The target was a RelE/ParE family toxin from a type II toxin-antitoxin system in Alphaproteobacteria: MAFIDFIARNPMSGDEIPGTGGLRKLRWGVDGKGKRGGARVIYYYYDSAAPIYLLTVYGKSEKADMTPDERKAMSALVTVLKQHIRKKRSKP

The starting binder was this nanobody: QVQLQESGGGLVQPGGSLRLSCAASGTIIRRSAMGWYRQAPGKERELVASIGAGDPPVYAESVEGRFTISRDNVKNTLYLQMNSLKPEDTAMYYCRDIHRGSWGQGTQVTVSS

Predicted complex (target, then binder):
Amino acid sequence: MAFIDFIARNPMSGDEIPGTGGLRKLRWGVDGKGKRGGARVIYYYYDSAAPIYLLTVYGKSEKADMTPDERKAMSALVTVLKQHIRKKRSKP
Amino acid sequence: QVQLQESGGGLVQPGGSLRLSCAASGTIIRRSAMGWYRQAPGKERELVASIGAGDPPVYAESVEGRFTISRDNVKNTLYLQMNSLKPEDTAMYYCRDIHRGSWGQGTQVTVSS
């Protein structure tokens, strides 16, 4: 799938979402509509040694920008993701 | 509009198991960051387990190894398999679409002799 290959090669291409501890949003073109008319993907990229965590995929009309409460919830999720990544690496 | 309906809670003895279900409409679970939260009396809601559009799931340390989050994309339903239950797992359990902020009404899990 072209999106999966693109983000694996370009993990920092999405814009950071303020207040989330490092979540990124990437706009992805669908059926020749370009980035403005396509899907949105929220994902987490820690570094090249961790998998890219794809969180949610939605169309432009399906969801407005996150509210402060939604950003807080997503930031709490990022904290758990970071702990998960660190735990896997700290054990020989 | 996202609607989430939890079920499967109940009273169980320590060491027992329960499987919670969350039927969703207005969101597509396979494309969404979904989570199970719990709230014990006098405490804030806490994340128990989550699964995003991609794998793998992640868990709070207190439940890792005992709970398993999963989903059925055909039924658009989220699950939490809860094994080796302890009294401290007693709480109201909530399903959430984390990105959209939607909550279910909750299902009570009580672990007591």
């Amino acid at each position: 799938m072209a999106f999966i290959d693109f983000i694996a090669r370009n993990p920092m291409s999405g814009d950071e979402i303020p207040g989330t501890g490092g979540l990124r949003k990437l706009r992805w073109g669908v059926d020749g509509k370009g980035k403005r008319g396509g899907a949105r993907v929220i994902y987490y990229y820690y570094d090249s040694a961790a998998p890219i965590y794809l969180l949610t995929v939605y169309g432009k009309s399906e969801k407005a920008d996150m509210t402060p409460d939604e950003r807080k919830a997503m930031s709490a999720l990022v904290t758990v993701l970071k702990q998960h990544i660190r735990k896997k690496r700290s054990k020989p | 509009q996202v609607q989430l309906q939890e079920s499967g809670g109940g009273l169980v003895q320590p060491g027992g198991s329960l499987r919670l279900s969350c039927a969703a409409s207005g969101t597509i679970i396979r494309r969404s960051a979904m989570g199970w939260y719990r709230q014990a009396p006098g405490k804030e809601r806490e994340l128990v387990a989550s699964i995003g559009a991609g794998d793998p799931p992640v868990y709070a340390e207190s439940v890792e190894g005992r709970f398993t989050i999963s989903r059925d994309n055909v039924k658009n339903t989220l699950y939490l398999q809860m094994n080796s239950l302890k009294p401290e797992d007693t709480a109201m359990y909530y399903c959430r679409d984390i990105h959209r902020g939607s909550w279910g009404q909750g299902t009570q899990v009580t672990v007591s002799s």

The site combined the toxin's strands, chiefly Tyr53 to Tyr58, with a helical face running from Asp69 to Lys87 and the loop between them. The nanobody's Arg31 and Ala33 (CDR1) and Ala53 and Gly54 (CDR2) hydrogen-bonded to the strand backbone. Its Val58 (CDR2) and Ile98 (CDR3) lay against the helical face, and His99 (CDR3) sat among strand, loop and helix residues. Numbering is sequential along each chain, not an antibody scheme. All structures and binding outcomes here were computed, not measured.

Round 1 made Val58Phe, Ile98Phe and His99Tyr, which were predicted to weaken binding. Binder Val58 had touched the toxin's Val80, Leu81 and His84, Ile98 its Ala73, Met74 and Leu77, and His99 its Ile42, Thr56, Tyr58, Lys63, Met66 and Met74. The variant could not be placed reliably. Larger aromatic side chains may have crowded these occupied spots, and the starting design remained the baseline.

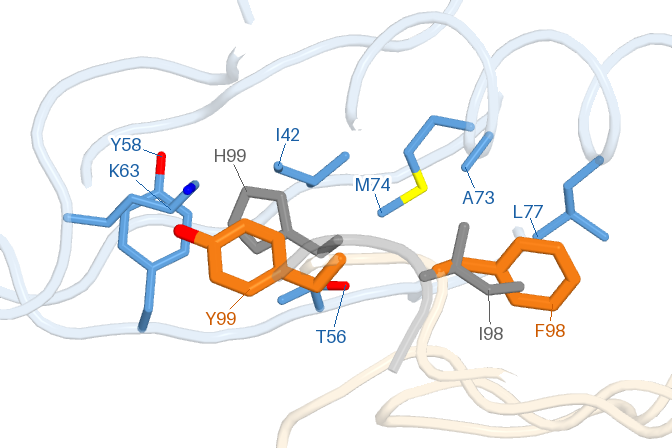
His99Tyr and Ile98Phe near toxin Tyr58, Met74 and Leu77, with old side chains in gray, new ones in orange and toxin residues in blue. Here and below, any dashes link polar atoms that lie close in one sampled model; the description keeps to bonds found in a majority of the models.

In round 2, Ser32Thr and Gly54Trp were also predicted to weaken binding. Binder Ser32 had only grazed toxin Leu55 and Thr56, while Gly54 had paired its backbone with toxin Leu54. No dependable pose emerged, perhaps because tryptophan was too bulky so close to the strand.

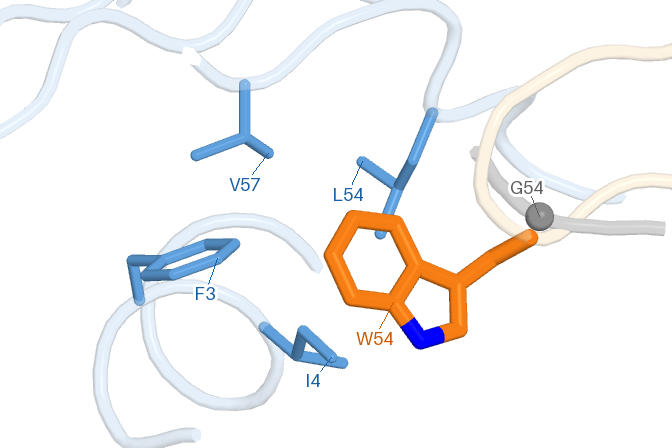
Gly54Trp beside toxin Phe3, Ile4, Leu54 and Val57.

Round 3 paired Ser50Ala with Ala53Gly, and predicted binding weakened. Binder Ser50 had brushed toxin Leu77, while Ala53 had touched toxin Leu54 and bonded to the backbones of Leu54 and Leu55. The new pose was uncertain. Glycine removes a methyl group and adds flexibility, which may have loosened the strand pairing.

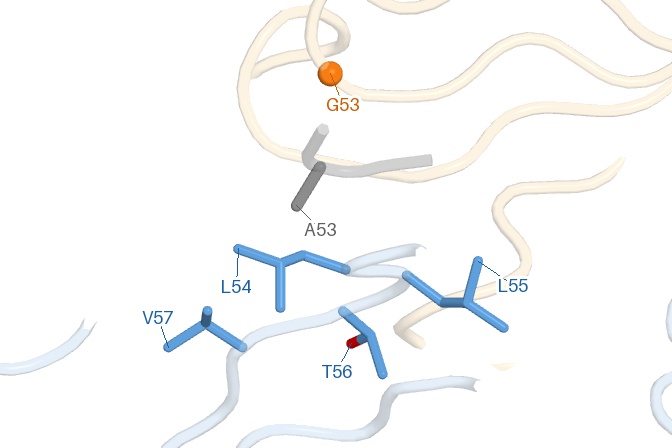
Ala53Gly beside toxin Leu54 through Val57.

Arg31Gln, Gly52Asp and Val58Asn, in round 4, were predicted to weaken binding greatly. Binder Arg31 had hydrogen-bonded to toxin Thr56 and Val57, and Gly52 had skimmed Leu54 and Leu55. The variant had no trustworthy pose. A plausible cost was putting a charge at 52 and an amide at 58, both next to toxin leucines that offer no polar side-chain partner.

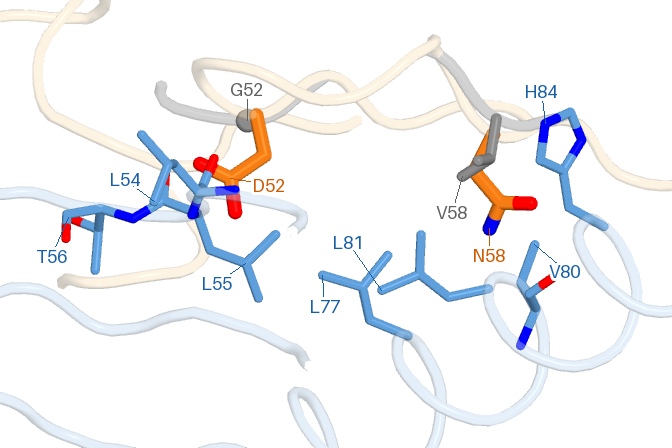
Val58Asn and Gly52Asp, laid onto the earlier design's pose, near toxin Leu54, Leu55, Val80 and Leu81.

Round 5 tried Arg96Asn and His99Ser, leaving predicted binding about the same. CDR3 position 96 grazed toxin Ala73 either way. Binder Ser99 gave up most of the histidine's contacts but hydrogen-bonded to toxin Leu55 and Thr56. The pose shifted: CDR1 lost its strand bonds, while framework Tyr37 and Leu47 reached toxin Ala73 and Ala76. This looked like an even trade, and the baseline stayed.

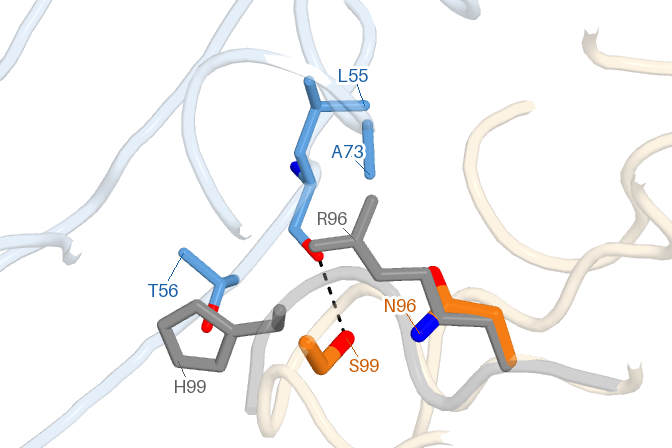
His99Ser and Arg96Asn near toxin Leu55, Thr56 and Ala73, with the old binder laid onto the new pose.

With Ala33Leu and Ile98Leu in round 6, predicted binding again hardly moved. Binder Leu33 lost alanine's backbone bond to toxin Leu55 but kept the side-chain contact and reached Met74 and Leu77. Binder Leu98 only brushed those last two, where isoleucine had sat firmly. Binder Arg96 gained a salt bridge to toxin Asp69, while Leu47 and Arg100 lost contact with toxin Val80 and Lys63. Gains and losses may have cancelled, and neither change was kept.

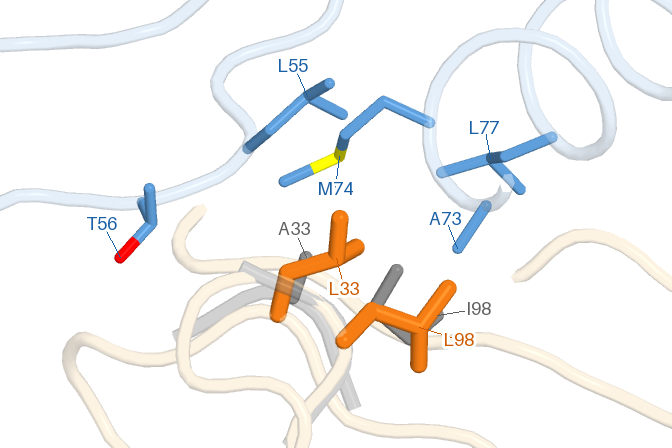
Ala33Leu and Ile98Leu around toxin Leu55, Met74 and Leu77.

Round 7, Val58Thr with Tyr59Phe, made no real difference to predicted binding. Binder Thr58, similar in shape to valine but more polar, held toxin Val80 and His84 and let go of Leu81. Binder Phe59 made slight contact with toxin Val80, which framework Leu47 no longer reached. The baseline stood.

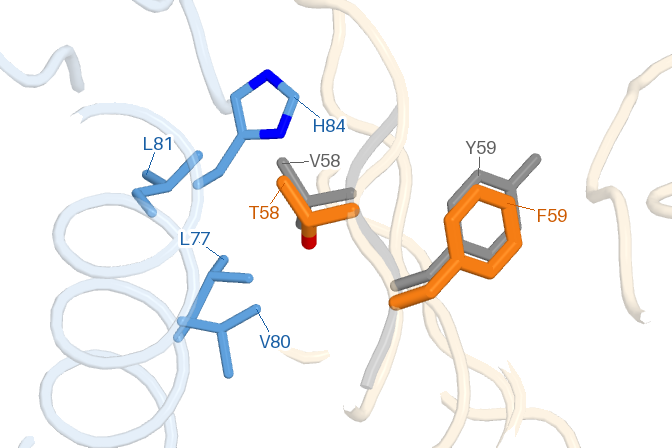
Val58Thr and Tyr59Phe near toxin Val80, Leu81 and His84.

Round 8 combined Ala33Leu with Val58Leu and was predicted to strengthen binding. Binder Leu33 again spanned toxin Leu55, Met74 and Leu77, and Leu58 rested on Leu81 and His84. Contacts with toxin Val80 were lost, as were those from binder Ile98 to Met74 and Arg100 to Lys63. Leucines plausibly suited this greasy surface, but since Ala33Leu had also been in the neutral round 6, it could not take the credit alone. Both changes entered the baseline.

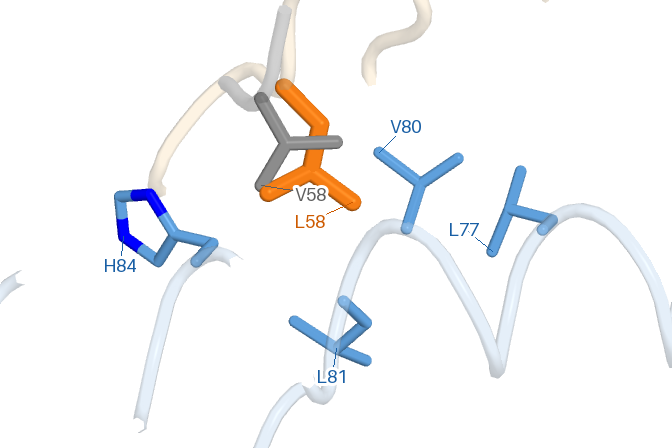
Val58Leu against toxin Leu77, Val80, Leu81 and His84.

For round 9, Leu33Ala and His99Tyr were predicted to weaken binding sharply, and no reliable pose was found. One change removed the binder's leucine bridge between the toxin's strand and helix. The other put a longer ring into histidine's closely surrounded spot. Either could have been responsible.

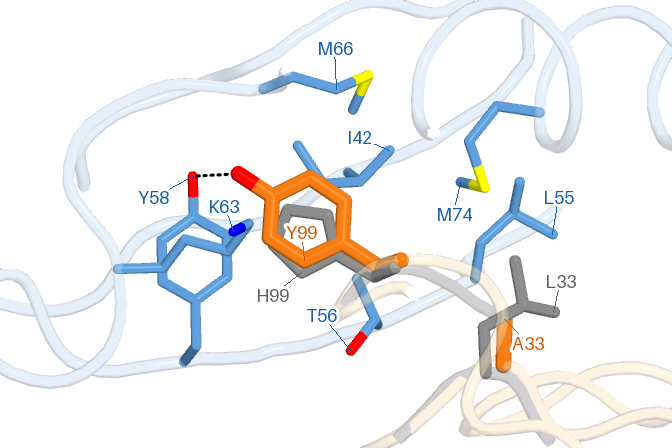
His99Tyr and Leu33Ala near toxin Ile42, Leu55, Tyr58 and Met74.

Round 10 brought Ser50Trp, Gly52Phe and His99Tyr, which were expected to weaken binding by a wide margin. Binder Ser50 and Gly52 had made only glancing contact with toxin leucines, but that did not necessarily mean there was room for large rings. As with the earlier Tyr99 variants, the pose was unresolved.

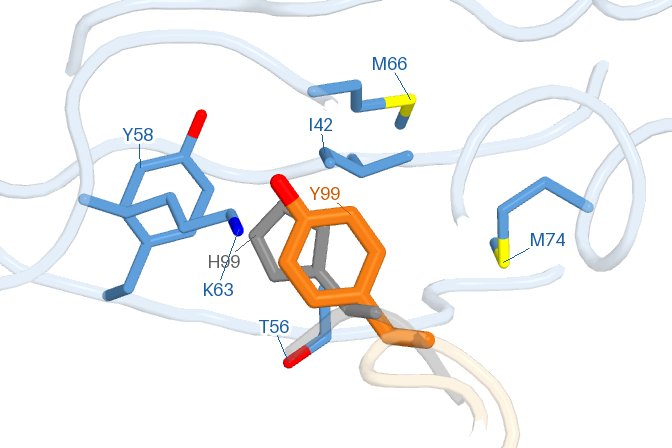
His99Tyr among toxin Ile42, Thr56, Tyr58, Lys63, Met66 and Met74.

Arg31Asn and Ser32Val, in round 11, were predicted to weaken binding. Binder Asn31 kept the backbone pairing with toxin Val57 and leaned on that residue. It lost the hydrogen bond to toxin Thr56 and the salt bridge Arg31 made to Glu62 in this baseline. Binder Val32 touched the strand as lightly as serine had, so the lost polar contacts were the likelier cause.

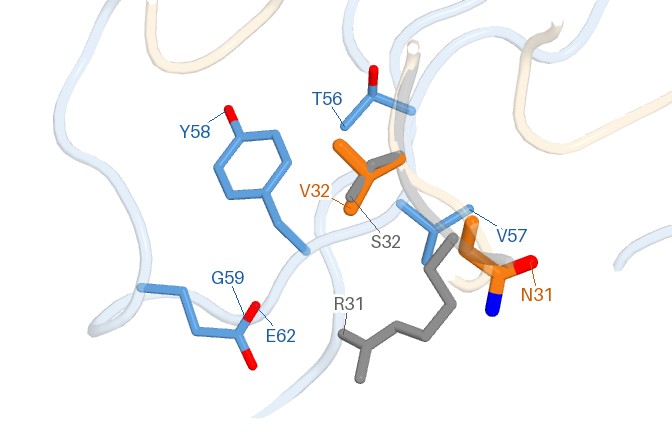
Arg31Asn and Ser32Val beside toxin Thr56, Val57 and Glu62.

Round 12 introduced Gly54Ser, Tyr59Glu and Arg100Val, and predicted binding weakened. Binder Ser54 kept its backbone bond to toxin Leu54 and added a side-chain hydrogen bond and close contact there. However, Glu59 lost a faint contact with toxin Val80, and Val100 in CDR3 merely skimmed Lys63 and Glu70 where arginine had paired with Glu62. Losing that salt bridge may have outweighed the gain.

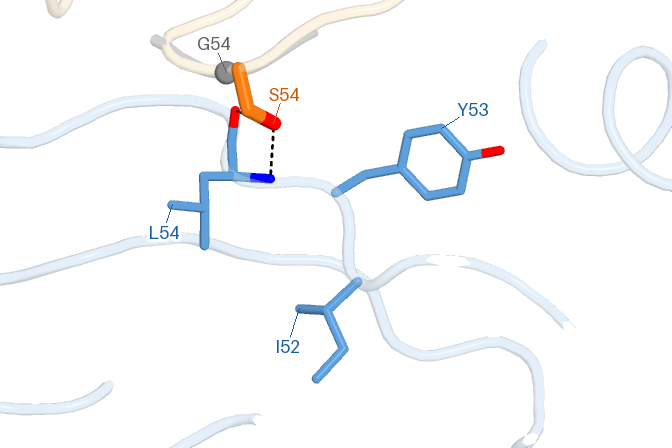
Gly54Ser beside toxin Ile52, Tyr53 and Leu54.

In round 13, Leu33Ala with Ala53Ser was predicted to weaken binding. Binder Ala33 recovered its backbone bond to toxin Leu55 but no longer reached Met74 or Leu77, although Ile98 regained Ala73 and Met74. Binder Ser53 kept the strand pairing and swapped a nonpolar contact with toxin Leu54 for a hydrogen bond. The added bonds apparently did not repay the lost hydrophobic contact.

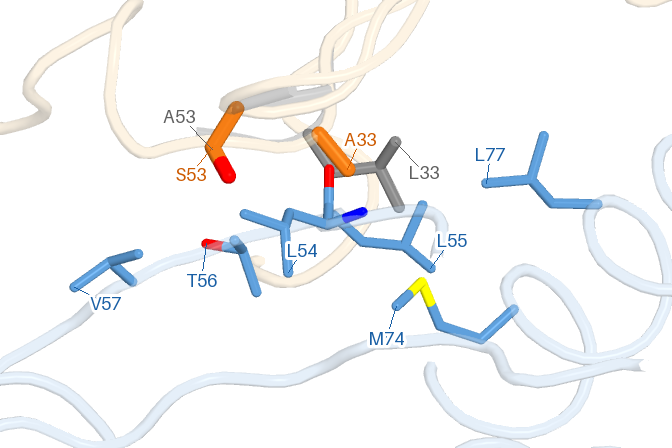
Ala53Ser and Leu33Ala near toxin Leu54, Leu55, Met74 and Leu77.

Round 14 made Ser32Met, Leu33Tyr and Ser50Asp, predicted to weaken binding severely. The variant's placement was unreliable. Tyrosine may have been too large for binder Leu33's spot between toxin Leu55, Met74 and Leu77, and Asp50 would have brought a charge near that same Leu77.

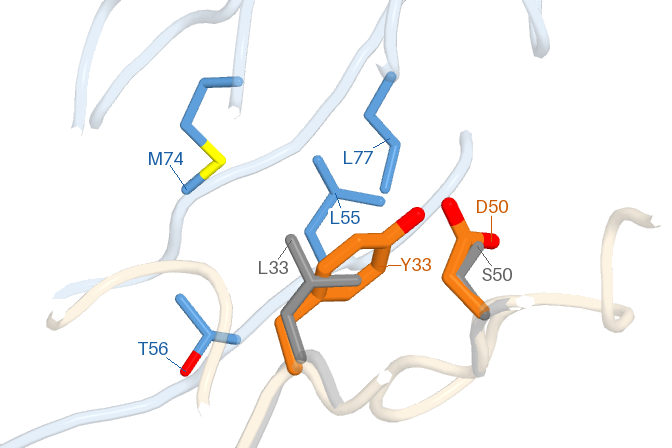
Leu33Tyr and Ser50Asp, laid onto the earlier design's pose, near toxin Leu55, Met74 and Leu77.

Leu33Phe and His99Ala followed in round 15, with a large predicted weakening of binding and no credible pose. The ring may have crowded binder position 33, while alanine could not fill histidine's space. Serine had been tolerated at 99, but with a side-chain hydrogen bond that alanine cannot make, and in a shifted pose.

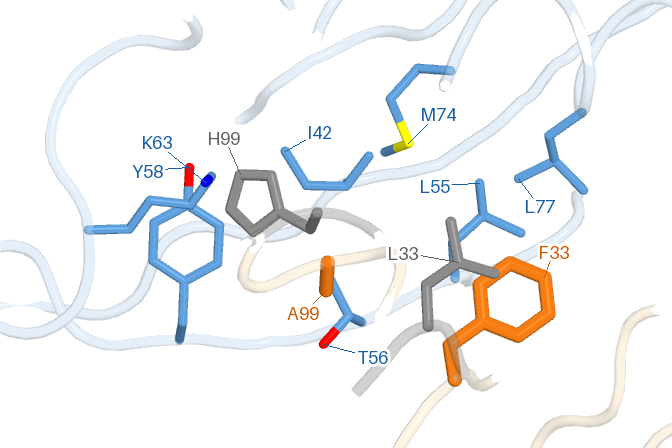
His99Ala and Leu33Phe near toxin Leu55, Tyr58, Met74 and Leu77.

Round 16 tested Gly54Asp and Pro56Thr, which were predicted to strengthen binding greatly. Binder Asp54 kept glycine's backbone bond to toxin Leu54, added a side-chain bond to that backbone and nestled against the residue. Binder Thr56 touched toxin Tyr53, as proline had. Ser54 had made the same contacts in the weaker round 12 variant, so these did not fully explain the gain. Replacing proline may also have let CDR2 settle better. Both changes joined the baseline.

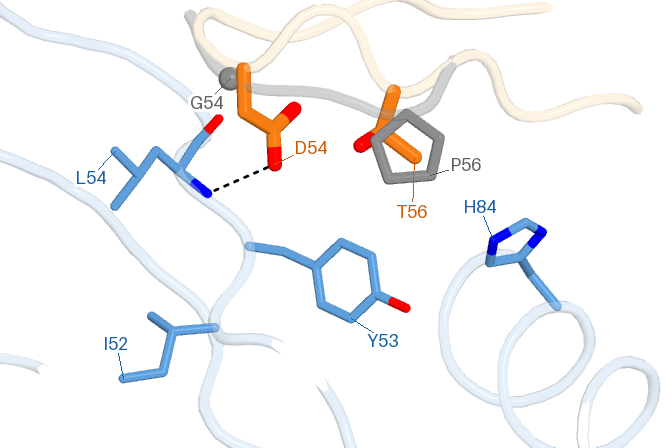
Gly54Asp and Pro56Thr near toxin Ile52, Tyr53, Leu54 and His84.

In round 17, Ile28Asp, Arg31Thr and Gly52Leu were predicted to strengthen binding. Binder position 28 in CDR1 had no lasting toxin contact before or after. Binder Thr31 preserved the bonds to toxin Thr56 and Val57, unlike Asn31 earlier, and added a side-chain bond to the Val57 backbone and close contact with that residue. Binder Leu52 lay against toxin Tyr53 and Leu55, where glycine had offered no side chain. Either could have helped, and all three changes were carried forward.

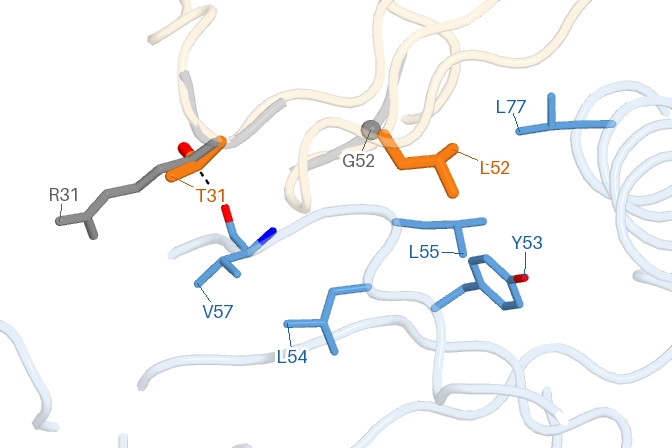
Arg31Thr and Gly52Leu along toxin Tyr53, Leu55 and Val57.

Round 18 made Leu33Ala, Ala53Arg and Thr56Tyr, and predicted binding weakened sharply. Binder Ala33 was left with a backbone bond to toxin Leu55. Arg53 lay on toxin Leu55 and Thr56, but it and binder Asp54 lost their backbone pairing, while Thr31 and Leu52 lost strand contacts too. Binder Tyr56 left toxin Tyr53 and hydrogen-bonded to His84 and Lys88, and framework Tyr37 and Leu47 reached toxin Ala73 and Ala76. These helix contacts seemed a poor exchange for the strand.

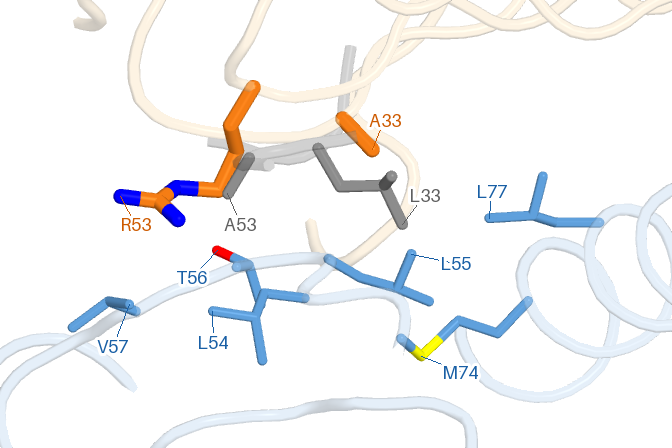
Ala53Arg and Leu33Ala near toxin Leu54 through Val57, Met74 and Leu77.

The best design was the round 17 baseline, carrying Ile28Asp, Arg31Thr, Ala33Leu, Gly52Leu, Gly54Asp, Pro56Thr and Val58Leu. It had a confidently modelled interface and was predicted to bind far more strongly than the start: QVQLQESGGGLVQPGGSLRLSCAASGTDIRTSLMGWYRQAPGKERELVASILADDTPLYAESVEGRFTISRDNVKNTLYLQMNSLKPEDTAMYYCRDIHRGSWGQGTQVTVSS

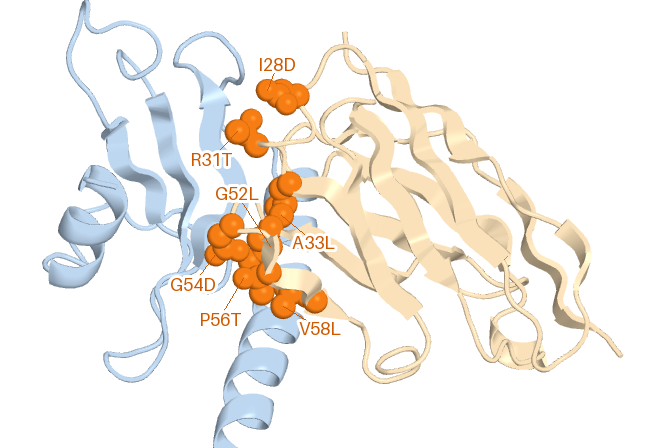
The final complex, with the toxin in pale blue, the nanobody in pale orange and side chains that differ from the start as orange spheres.

Because changes always came in groups, the lessons for single positions are inferences. The predictions favored pairing with the toxin's backbone from Leu54 to Val57, using a small alanine at binder position 53 and short polar side chains that add hydrogen bonds, Thr31 and Asp54. They also favored medium aliphatic side chains on the hydrophobic surface: binder Leu33 on toxin Leu55, Met74 and Leu77, Leu52 on Tyr53 and Leu55, and Leu58 on Leu77, Leu81 and His84. Alongside these, binder Thr56 touched toxin Tyr53 and His84, and His99 filled the space around toxin Ile42, Tyr58 and Met66. Salt bridges completed the interface, from binder Glu64, Arg96 and Arg100 to toxin Lys87, Asp69 and Glu62 respectively.

The predictions disfavored variants with large aromatics at binder positions 33, 50, 52, 54, 58 or 99, or with aspartate at 50 or 52 beside the toxin's leucines. They also argued against shrinking Leu33 back to alanine, replacing Ala53, or giving up the strand pairing of CDR2 for new helix contacts.